Fitting an antibody to a Listeria ABM domain protein

How can antibody loops hold a surface where acidic side chains lie among hydrophobic ones? Carboxylates need polar partners to replace the water they lose, while nonpolar groups need close packing. That is the problem posed by this site on an ABM domain-containing protein from Listeria.

Target sequence: MLHIEAKVQVKPDLVEAFLAEVNLVIQGSLLEAGNHGYELVRSVKNSNTFYILEKWADEEAIQFHNGTDHYKHFKKNVPAFLAAPIEVALLAPVKR

Starting antibody Fv: VH: QVQLVQSGAEVKETGESLNISCKVSGNSFTDGSISWVRQMPGNGLEWMGRIYPRDSGTNYRPSFQGHVTISADKSTSTAYLQWRSLKASDTAMYYCARMISRYDEEEGLFIFHDIWGQGTMVTVSS VL: EIVMTQSPLTLPVTPGAPASISCRSSQSLVYIFGRSSLDWYLQKPGQSPQLLIYLASNRASGVPDRFSGSGSGTDFTLKISRVEAEDVGVYYCMQSGKYRDFGQGTRLEIK

This is the structural model for those sequences.
Amino acid sequence: MLHIEAKVQVKPDLVEAFLAEVNLVIQGSLLEAGNHGYELVRSVKNSNTFYILEKWADEEAIQFHNGTDHYKHFKKNVPAFLAAPIEVALLAPVKR
Amino acid sequence: QVQLVQSGAEVKETGESLNISCKVSGNSFTDGSISWVRQMPGNGLEWMGRIYPRDSGTNYRPSFQGHVTISADKSTSTAYLQWRSLKASDTAMYYCARMISRYDEEEGLFIFHDIWGQGTMVTVSS
Amino acid sequence: EIVMTQSPLTLPVTPGAPASISCRSSQSLVYIFGRSSLDWYLQKPGQSPQLLIYLASNRASGVPDRFSGSGSGTDFTLKISRVEAEDVGVYYCMQSGKYRDFGQGTRLEIK
Repeated sequence: MLHIEAKVQVKPDLVEAFLAEVNLVIQGSLLEAGNHGYELVRSVKNSNTFYILEKWADEEAIQFHNGTDHYKHFKKNVPAFLAAPIEVALLAPVKR
Repeated sequence: QVQLVQSGAEVKETGESLNISCKVSGNSFTDGSISWVRQMPGNGLEWMGRIYPRDSGTNYRPSFQGHVTISADKSTSTAYLQWRSLKASDTAMYYCARMISRYDEEEGLFIFHDIWGQGTMVTVSS
Repeated sequence: EIVMTQSPLTLPVTPGAPASISCRSSQSLVYIFGRSSLDWYLQKPGQSPQLLIYLASNRASGVPDRFSGSGSGTDFTLKISRVEAEDVGVYYCMQSGKYRDFGQGTRLEIK
């Protein structure tokens, strides 16, 4: 199980357009064979800052995701909404 | 140690159905995907598709979409490659394979290793 | 789908000599974290394929250090510093993006 956290800072006047666009990539991503979760959450402290929280079976599943039409569409269109570059972290579970 | 053990060689006629199997030993069946790879006589390797046994999700190379079905049975730890109607061009060696990747915290990198079945020879006569 | 082109297709080598195999992809294989999703496999006579190199340059467990991979983007190379008899077989490059696409294979022979 691998996790991705993508921090997305959105221009205040483009938030509704961003929410419509991100819904498309969420819907497509949830149907992918190796996906275990794909959700948008909002910063409590800054209402124009969002996080996309993703769960993937393995690195192979992430590589497949990057080649999908719904991801490519999102990657092409999302820059217009951004107040800052997207910050992406690849995360592994902590062993106990 | 994990092994992928495939079903035995098959001799079939054009138009017949076929189901070949790939059994995963141990308790790792749902850990990642299982791929099927074709090798036609005298030719190279050709990836056909994969299945994630955890949720039965599949990805197919477009040229194989609709011609074969990849499936998994968690209760028997077995993946399958199925044809509804064989063609003479389906004559080939078929491998199942698994790529395992894990993050190594000490090295700060991913470590890959692979496991392949022994192959199943399928001969289709017209 | 990504076309993977290997060169040469047949490689006769004197024992102990170096060998080099080229692999070129029809589009960039750079993954979103800056790594190239390019792997190398060896299929020895009568055997299943086995992983040699993953992510362009990482040796798989148990692979001798005479094997090395290099390259990024669209151009990749597998090198064997000193070829041994056990290295005979067919070498494949493979990209692992949306699909998996193998090169045509390079048959290494001892002459």

Every structure and outcome here is a computer prediction, with nothing measured at the bench. H: and L: mark the antibody's heavy and light chains, each numbered sequentially, and unprefixed residues belong to the target. Each design is made from the running best and compared with it.

Q: Could L:R100L cost the binder some of its grip?

A: Yes, the predicted grip loosens sharply, leaving no reliable pose. L:Arg100, in CDR-L3, forms a salt bridge with Glu60 on a target helix. Leucine has no charge to offer, so this pairing probably anchors the complex.

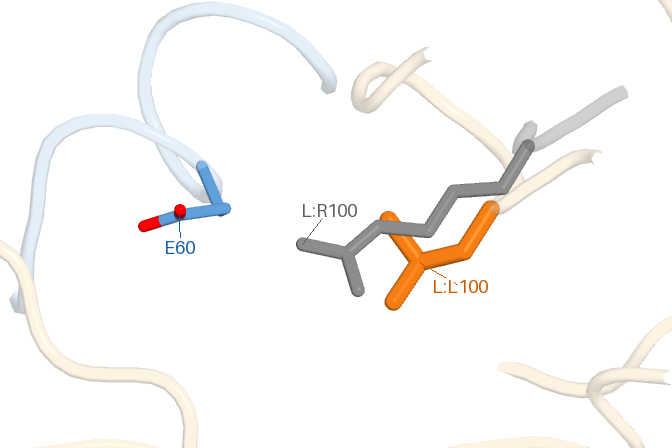
L:R100L beside Glu60, with the old side chain gray, the new one orange and target residues blue. Throughout, dashed lines are the polar contacts of just the one model drawn; some don't hold up in repeat predictions, and the text doesn't count them.

Q: Will H:S35E, H:R50D and L:Y31V let the binder engage more strongly?

A: No, far less strongly in the prediction, and the pose is uncertain. H:Arg50 makes a salt bridge to Glu60, which H:Ser35 grazes, so acids at both positions would probably repel it. Valine also removes the L:Tyr31 ring from Glu59, Ile62, Gln63 and Asn66. The effects cannot be separated.

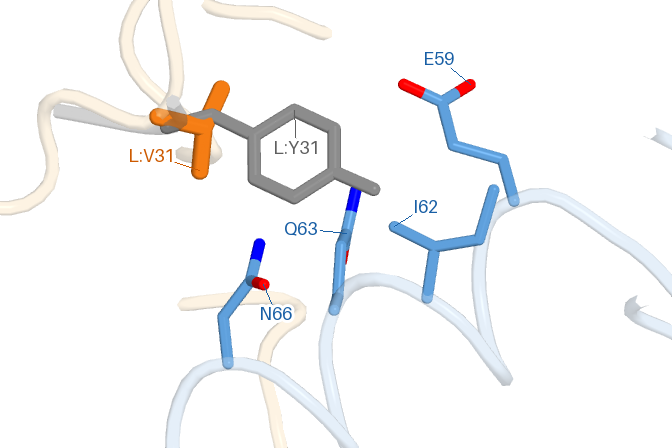
L:Y31V laid onto the earlier pose, with Glu59, Ile62, Gln63 and Asn66.

Q: Are H:S33H, H:N59G and L:F33D together beneficial, detrimental or neutral?

A: Strongly detrimental, as modelled, with no dependable pose. H:Ser33 hydrogen-bonds to Glu60, H:Asn59 rests on Phe64, and L:Phe33 covers Val88 and Leu90. Crowding from histidine, a gap left by glycine or a charge against the hydrophobic strand could each contribute.

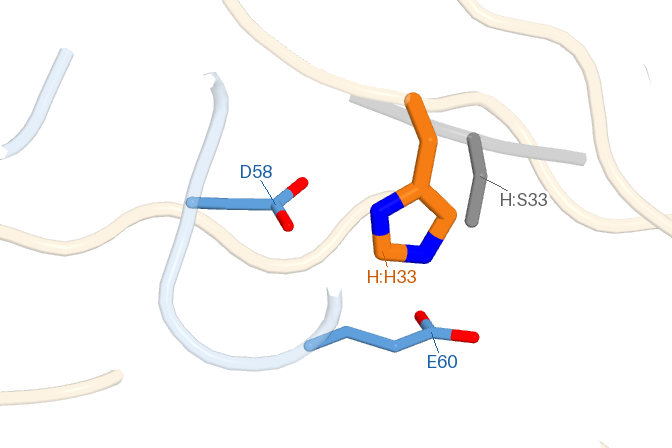
H:S33H with Asp58 and Glu60.

Q: Could H:S33H, H:Y52S and L:Y31M weaken the hold?

A: Yes, the computed hold is far weaker and the placement unresolved. H:Tyr52, in CDR-H2, lies against Ala33, Gly34 and Ala57 and hydrogen-bonds to Asp58 and the Ala61 backbone. Serine is probably too short for this, though the other replacements also disturb contact positions.

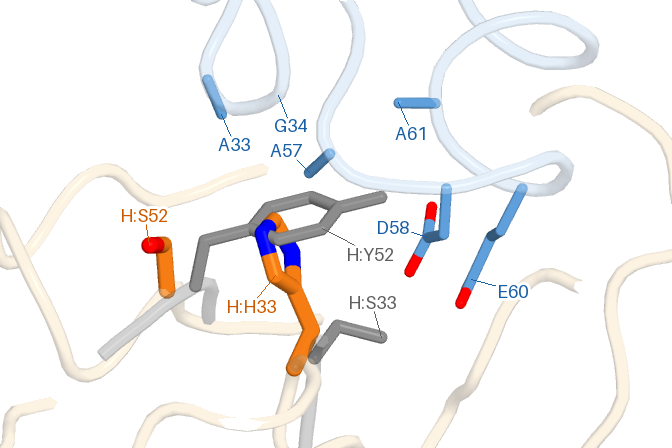
H:Y52S and H:S33H laid onto the earlier pose, with Ala33, Gly34, Ala57, Asp58, Glu60 and Ala61.

Q: Will H:F110W strengthen engagement?

A: No, weaker engagement is expected. In CDR-H3, H:Phe110 touches Leu2, Glu59 and Leu90. Tryptophan keeps Leu2 but trades the others for Ala92, suggesting that the larger ring cannot settle into the same space.

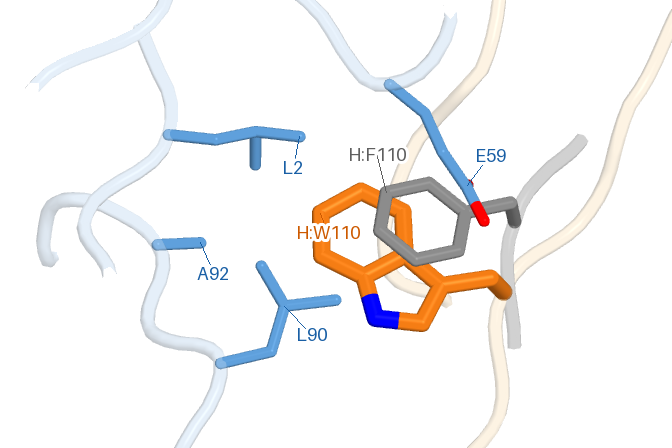
H:F110W with Leu2, Glu59, Leu90 and Ala92.

Q: Which label suits H:Y52K with L:Y31H: beneficial, detrimental or neutral?

A: Detrimental, by a wide predicted margin, and no trustworthy pose emerges. Lysine might seem suited to Asp58, but it lacks the flat ring that H:Tyr52 lays on the target's loops. Histidine also alters the CDR-L1 contact around Gln63, so the cause stays open.

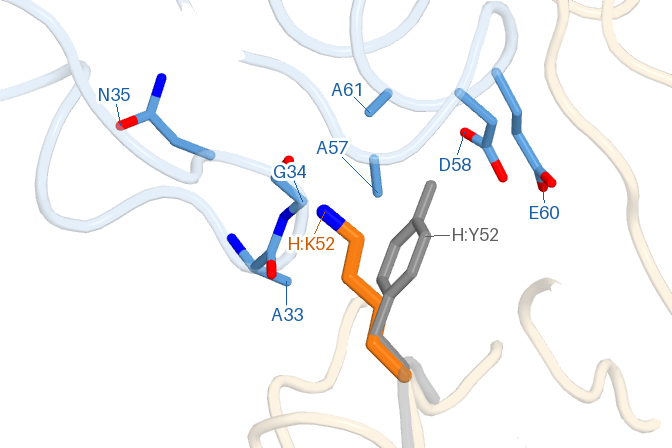
H:Y52K laid onto the earlier pose, with Ala33, Gly34, Ala57, Asp58 and nearby target residues.

Q: Could L:Y31E loosen the grip?

A: No, the modelled grip tightens, and this becomes the running best. Tyrosine's broad helix contact and its bond to the Gln63 backbone give way to a glutamate that touches and hydrogen-bonds to Gln63. Elsewhere, H:Tyr52 gains packing on Asp58 and L:Phe33 reaches Ile4, while L:Ser96 loses its bond to Gln63. The smaller polar residue may let the loops seat better.

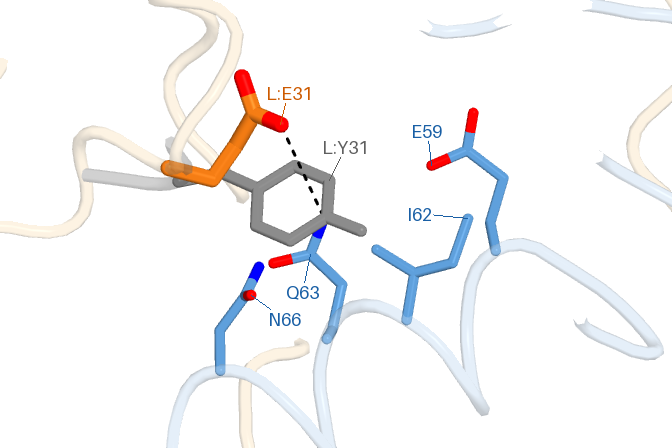
L:Y31E with Glu59, Ile62, Gln63 and Asn66.

Q: Will H:M99L and H:F110L make the binder engage more strongly?

A: Yes, more strongly by prediction, and both are carried forward. H:Leu99 meets Glu60, where methionine had no steady contact. H:Leu110 keeps Leu2 but gives up Leu90. Compact side chains may fit CDR-H3 better here, though neither replacement is tested alone.

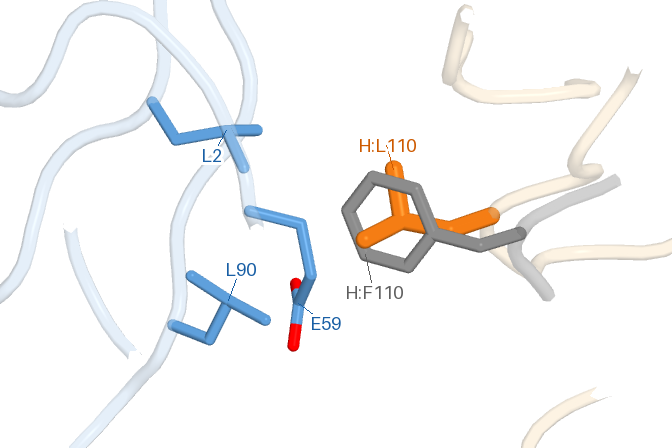
H:F110L with Leu2, Glu59 and Leu90.

Q: Are L:V30P, L:S96K and L:K98L beneficial, detrimental or neutral as a set?

A: Detrimental, according to the model. L:Pro30, like the valine, makes no steady contact, and L:Lys96 presses on Gln63, which serine only brushed. L:Leu98 keeps Phe64 and Gly67 and adds Thr68, but loses lysine's bond to the Gly67 backbone. H:Tyr52 also lets go of Asp58. These polar losses may outweigh the added packing.

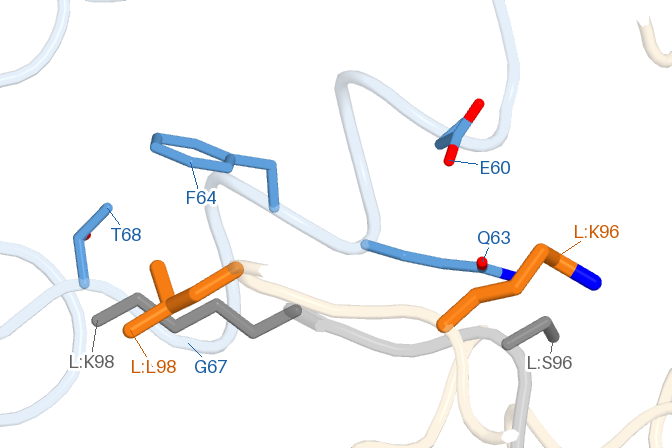
L:K98L and L:S96K with Glu60, Gln63, Phe64, Gly67 and Thr68.

Q: Could L:E31H cost some grip?

A: Yes, the predicted grip loosens. Histidine keeps Gln63 and adds Asn66, but H:Tyr52 stops packing on Asp58 and L:Lys98 loses its Gly67 backbone bond. As with tyrosine, a ring here may shift how the other loops sit.

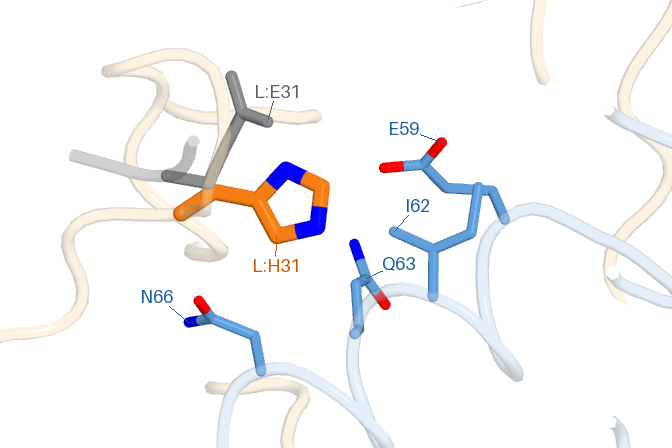
L:E31H with Glu59, Ile62, Gln63 and Asn66.

Q: Will H:S101T, L:F33V and L:R100L improve engagement?

A: No, computed engagement falls steeply, with no convincing pose. H:Ser101 only skims Leu2, whereas L:Phe33 covers Ile4, Val88, Ala89 and Leu90, a patch valine probably cannot span. Losing the L:Arg100 bridge to Glu60 could account for the result by itself.

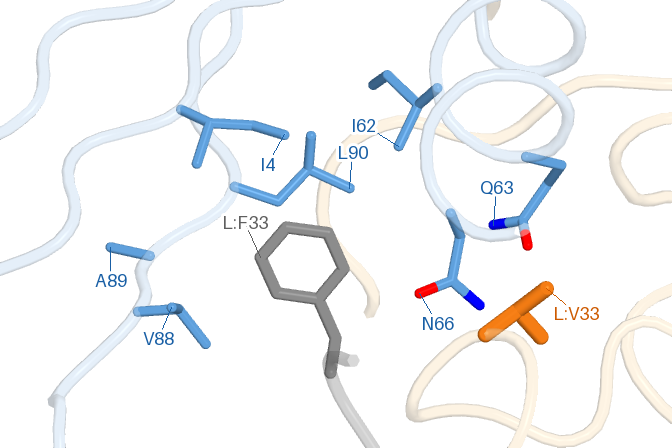
L:F33V laid onto the earlier pose, with Ile4, Val88, Ala89, Leu90 and nearby target residues.

Q: Is L:V30P with L:R100L beneficial, detrimental or neutral?

A: Heavily detrimental in the prediction, and the pose is unclear. L:Val30 has no steady target contact, so the likelier cause is again the missing positive charge at Glu60, although proline could also reshape CDR-L1.

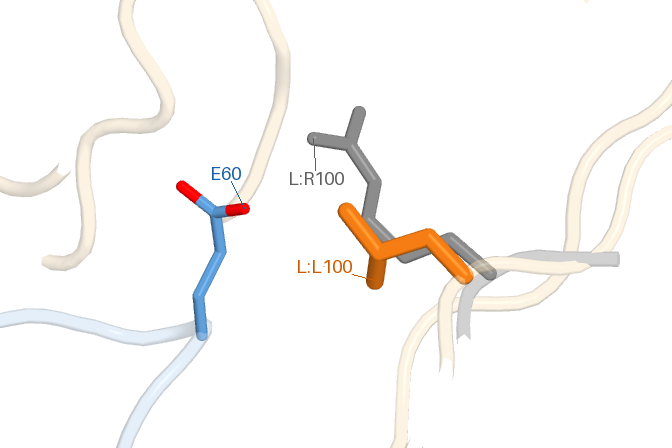
L:R100L laid onto the earlier pose, with Glu60.

Q: Could H:F112N, L:I32F and L:S96K weaken the hold?

A: No, the hold is expected to tighten, and all three join the running best. H:Asn112 hydrogen-bonds to Glu59, where phenylalanine merely packed. L:Phe32 sits on Val88, whereas isoleucine touched Tyr71, and L:Lys96 lies against Glu60. H:Asp55 gains a bond to the Gly34 backbone, while H:Ser33 loses its bonds to Asp58 and Glu60. Polar groups beside acids and a ring on the strand make chemical sense, but credit cannot be divided.

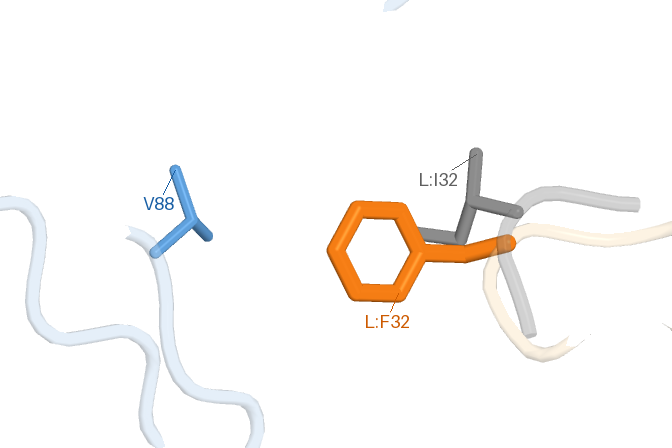
L:I32F with Val88, the old binder laid onto the new pose.

Q: Will H:Y52Q and L:G97D give stronger engagement?

A: No, modelled engagement is much weaker. H:Gln52 hardly reaches the loop residues that tyrosine covered and loses the bonds to Asp58 and Ala61. L:Asp97 bonds to Asn66 and the Gly67 backbone, but H:Asn112 releases Glu59. The missing ring is a plausible cause, though it is not isolated.

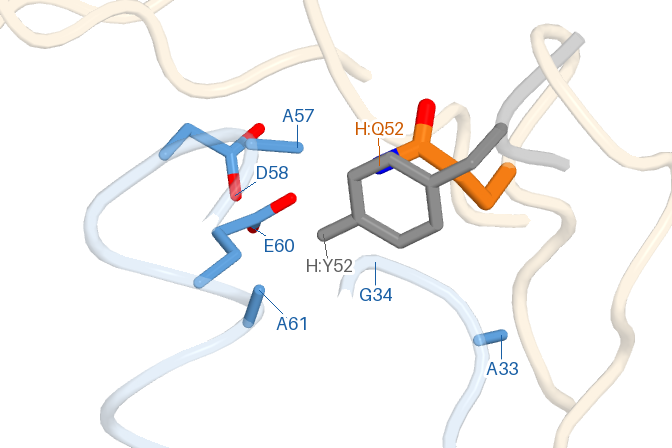
H:Y52Q with Ala33, Gly34, Ala57, Asp58, Glu60 and Ala61.

Q: Which label fits L:F32W with L:F33Y: beneficial, detrimental or neutral?

A: Neutral, as computed, so the running best stays. L:Trp32 leaves Val88 for Glu59, Ile62, Gln63 and Leu90, hydrogen-bonding to Glu59. However, L:Tyr33 retains only a faint touch on Leu90, and a salt bridge from L:Arg35 to Glu59 disappears. Gains and losses seem to cancel.

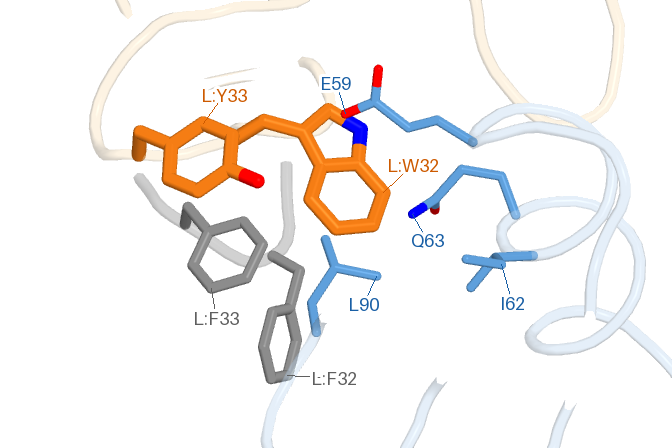
L:F32W and L:F33Y with Glu59, Ile62, Gln63 and Leu90, the old binder laid onto the new pose.

Q: Could H:R102K cost the binder some grip?

A: Yes, the predicted grip loosens. H:Arg102 has no steady contact, but lysine comes close to the target's Lys95, and H:Asn112 loses its bond to Glu59. Repulsion between the lysines may displace CDR-H3.

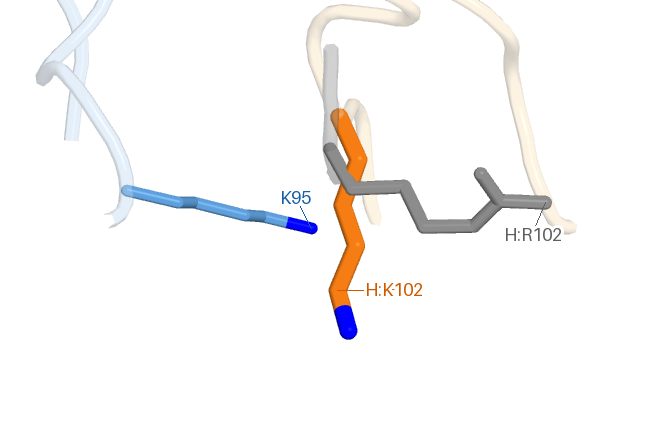
H:R102K with Lys95.

Q: Will H:Y52F, H:G57L and H:S101G strengthen engagement?

A: No, far weaker engagement is expected, with no credible pose. Phenylalanine keeps the ring but lacks the hydroxyl for bonding to Asp58 and Ala61. Leucine may crowd Ala33, and glycine may slacken CDR-H3 near Asp58. Any of these could matter.

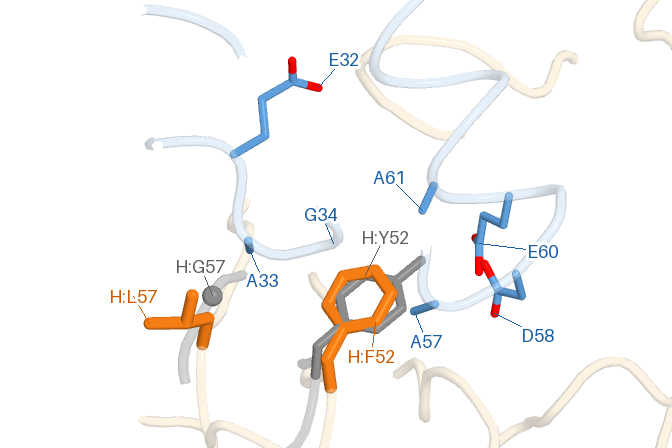
H:Y52F and H:G57L with Ala33, Gly34, Ala57, Asp58 and nearby target residues.

Q: Is L:Y99H beneficial, detrimental or neutral?

A: Detrimental, as modelled. L:Tyr99 only grazes Phe64, and histidine makes no steady contact. So small a change at the interface does not explain the result.

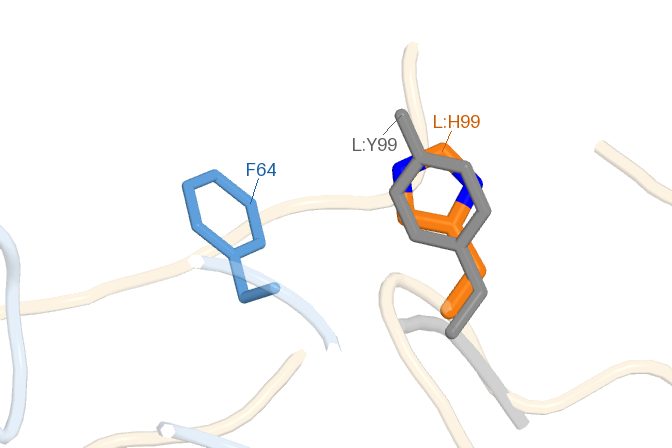
L:Y99H with Phe64.

The best design overall carries H:M99L, H:F110L, H:F112N, L:Y31E, L:I32F and L:S96K. It is predicted to bind far better than the start, in a confidently modelled pose.

Final sequence: VH: QVQLVQSGAEVKETGESLNISCKVSGNSFTDGSISWVRQMPGNGLEWMGRIYPRDSGTNYRPSFQGHVTISADKSTSTAYLQWRSLKASDTAMYYCARLISRYDEEEGLLINHDIWGQGTMVTVSS VL: EIVMTQSPLTLPVTPGAPASISCRSSQSLVEFFGRSSLDWYLQKPGQSPQLLIYLASNRASGVPDRFSGSGSGTDFTLKISRVEAEDVGVYYCMQKGKYRDFGQGTRLEIK

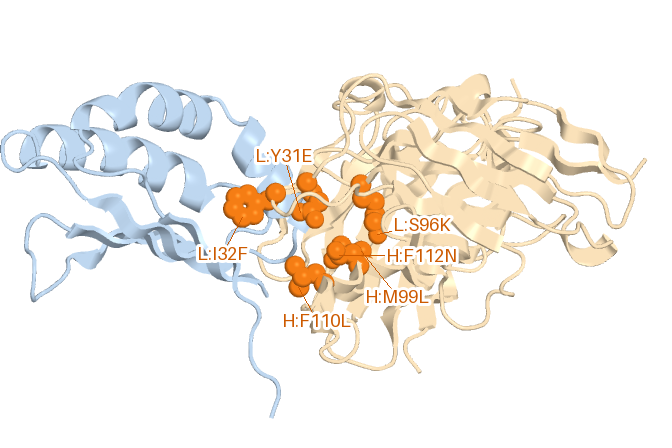
The whole final complex, with the target pale blue, the binder pale orange and side chains that differ from the start as orange spheres.

The predictions favor positive and polar partners for the target's acidic stretch. Glu60 pairs with L:Arg100, the best-supported anchor, and with H:Arg50, while L:Lys96 sits alongside. Glu59 takes H:Asn112 and L:Arg35. Asp58 and the neighboring loops suit H:Tyr52, with its ring and hydroxyl, although that residue is never replaced alone. The hydrophobic strands suit moderate bulk: H:Leu110 on Leu2, and L:Phe32 and L:Phe33 on Val88 and Leu90. At L:31, glutamate is preferred to tyrosine or histidine, even though it ends up near Glu59.

The same predictions argue for keeping H:Arg102 and L:Tyr99 despite their scant contact. They advise against removing positive charge around Glu60, replacing H:Tyr52, putting tryptophan at H:110, or bringing a lysine close to Lys95.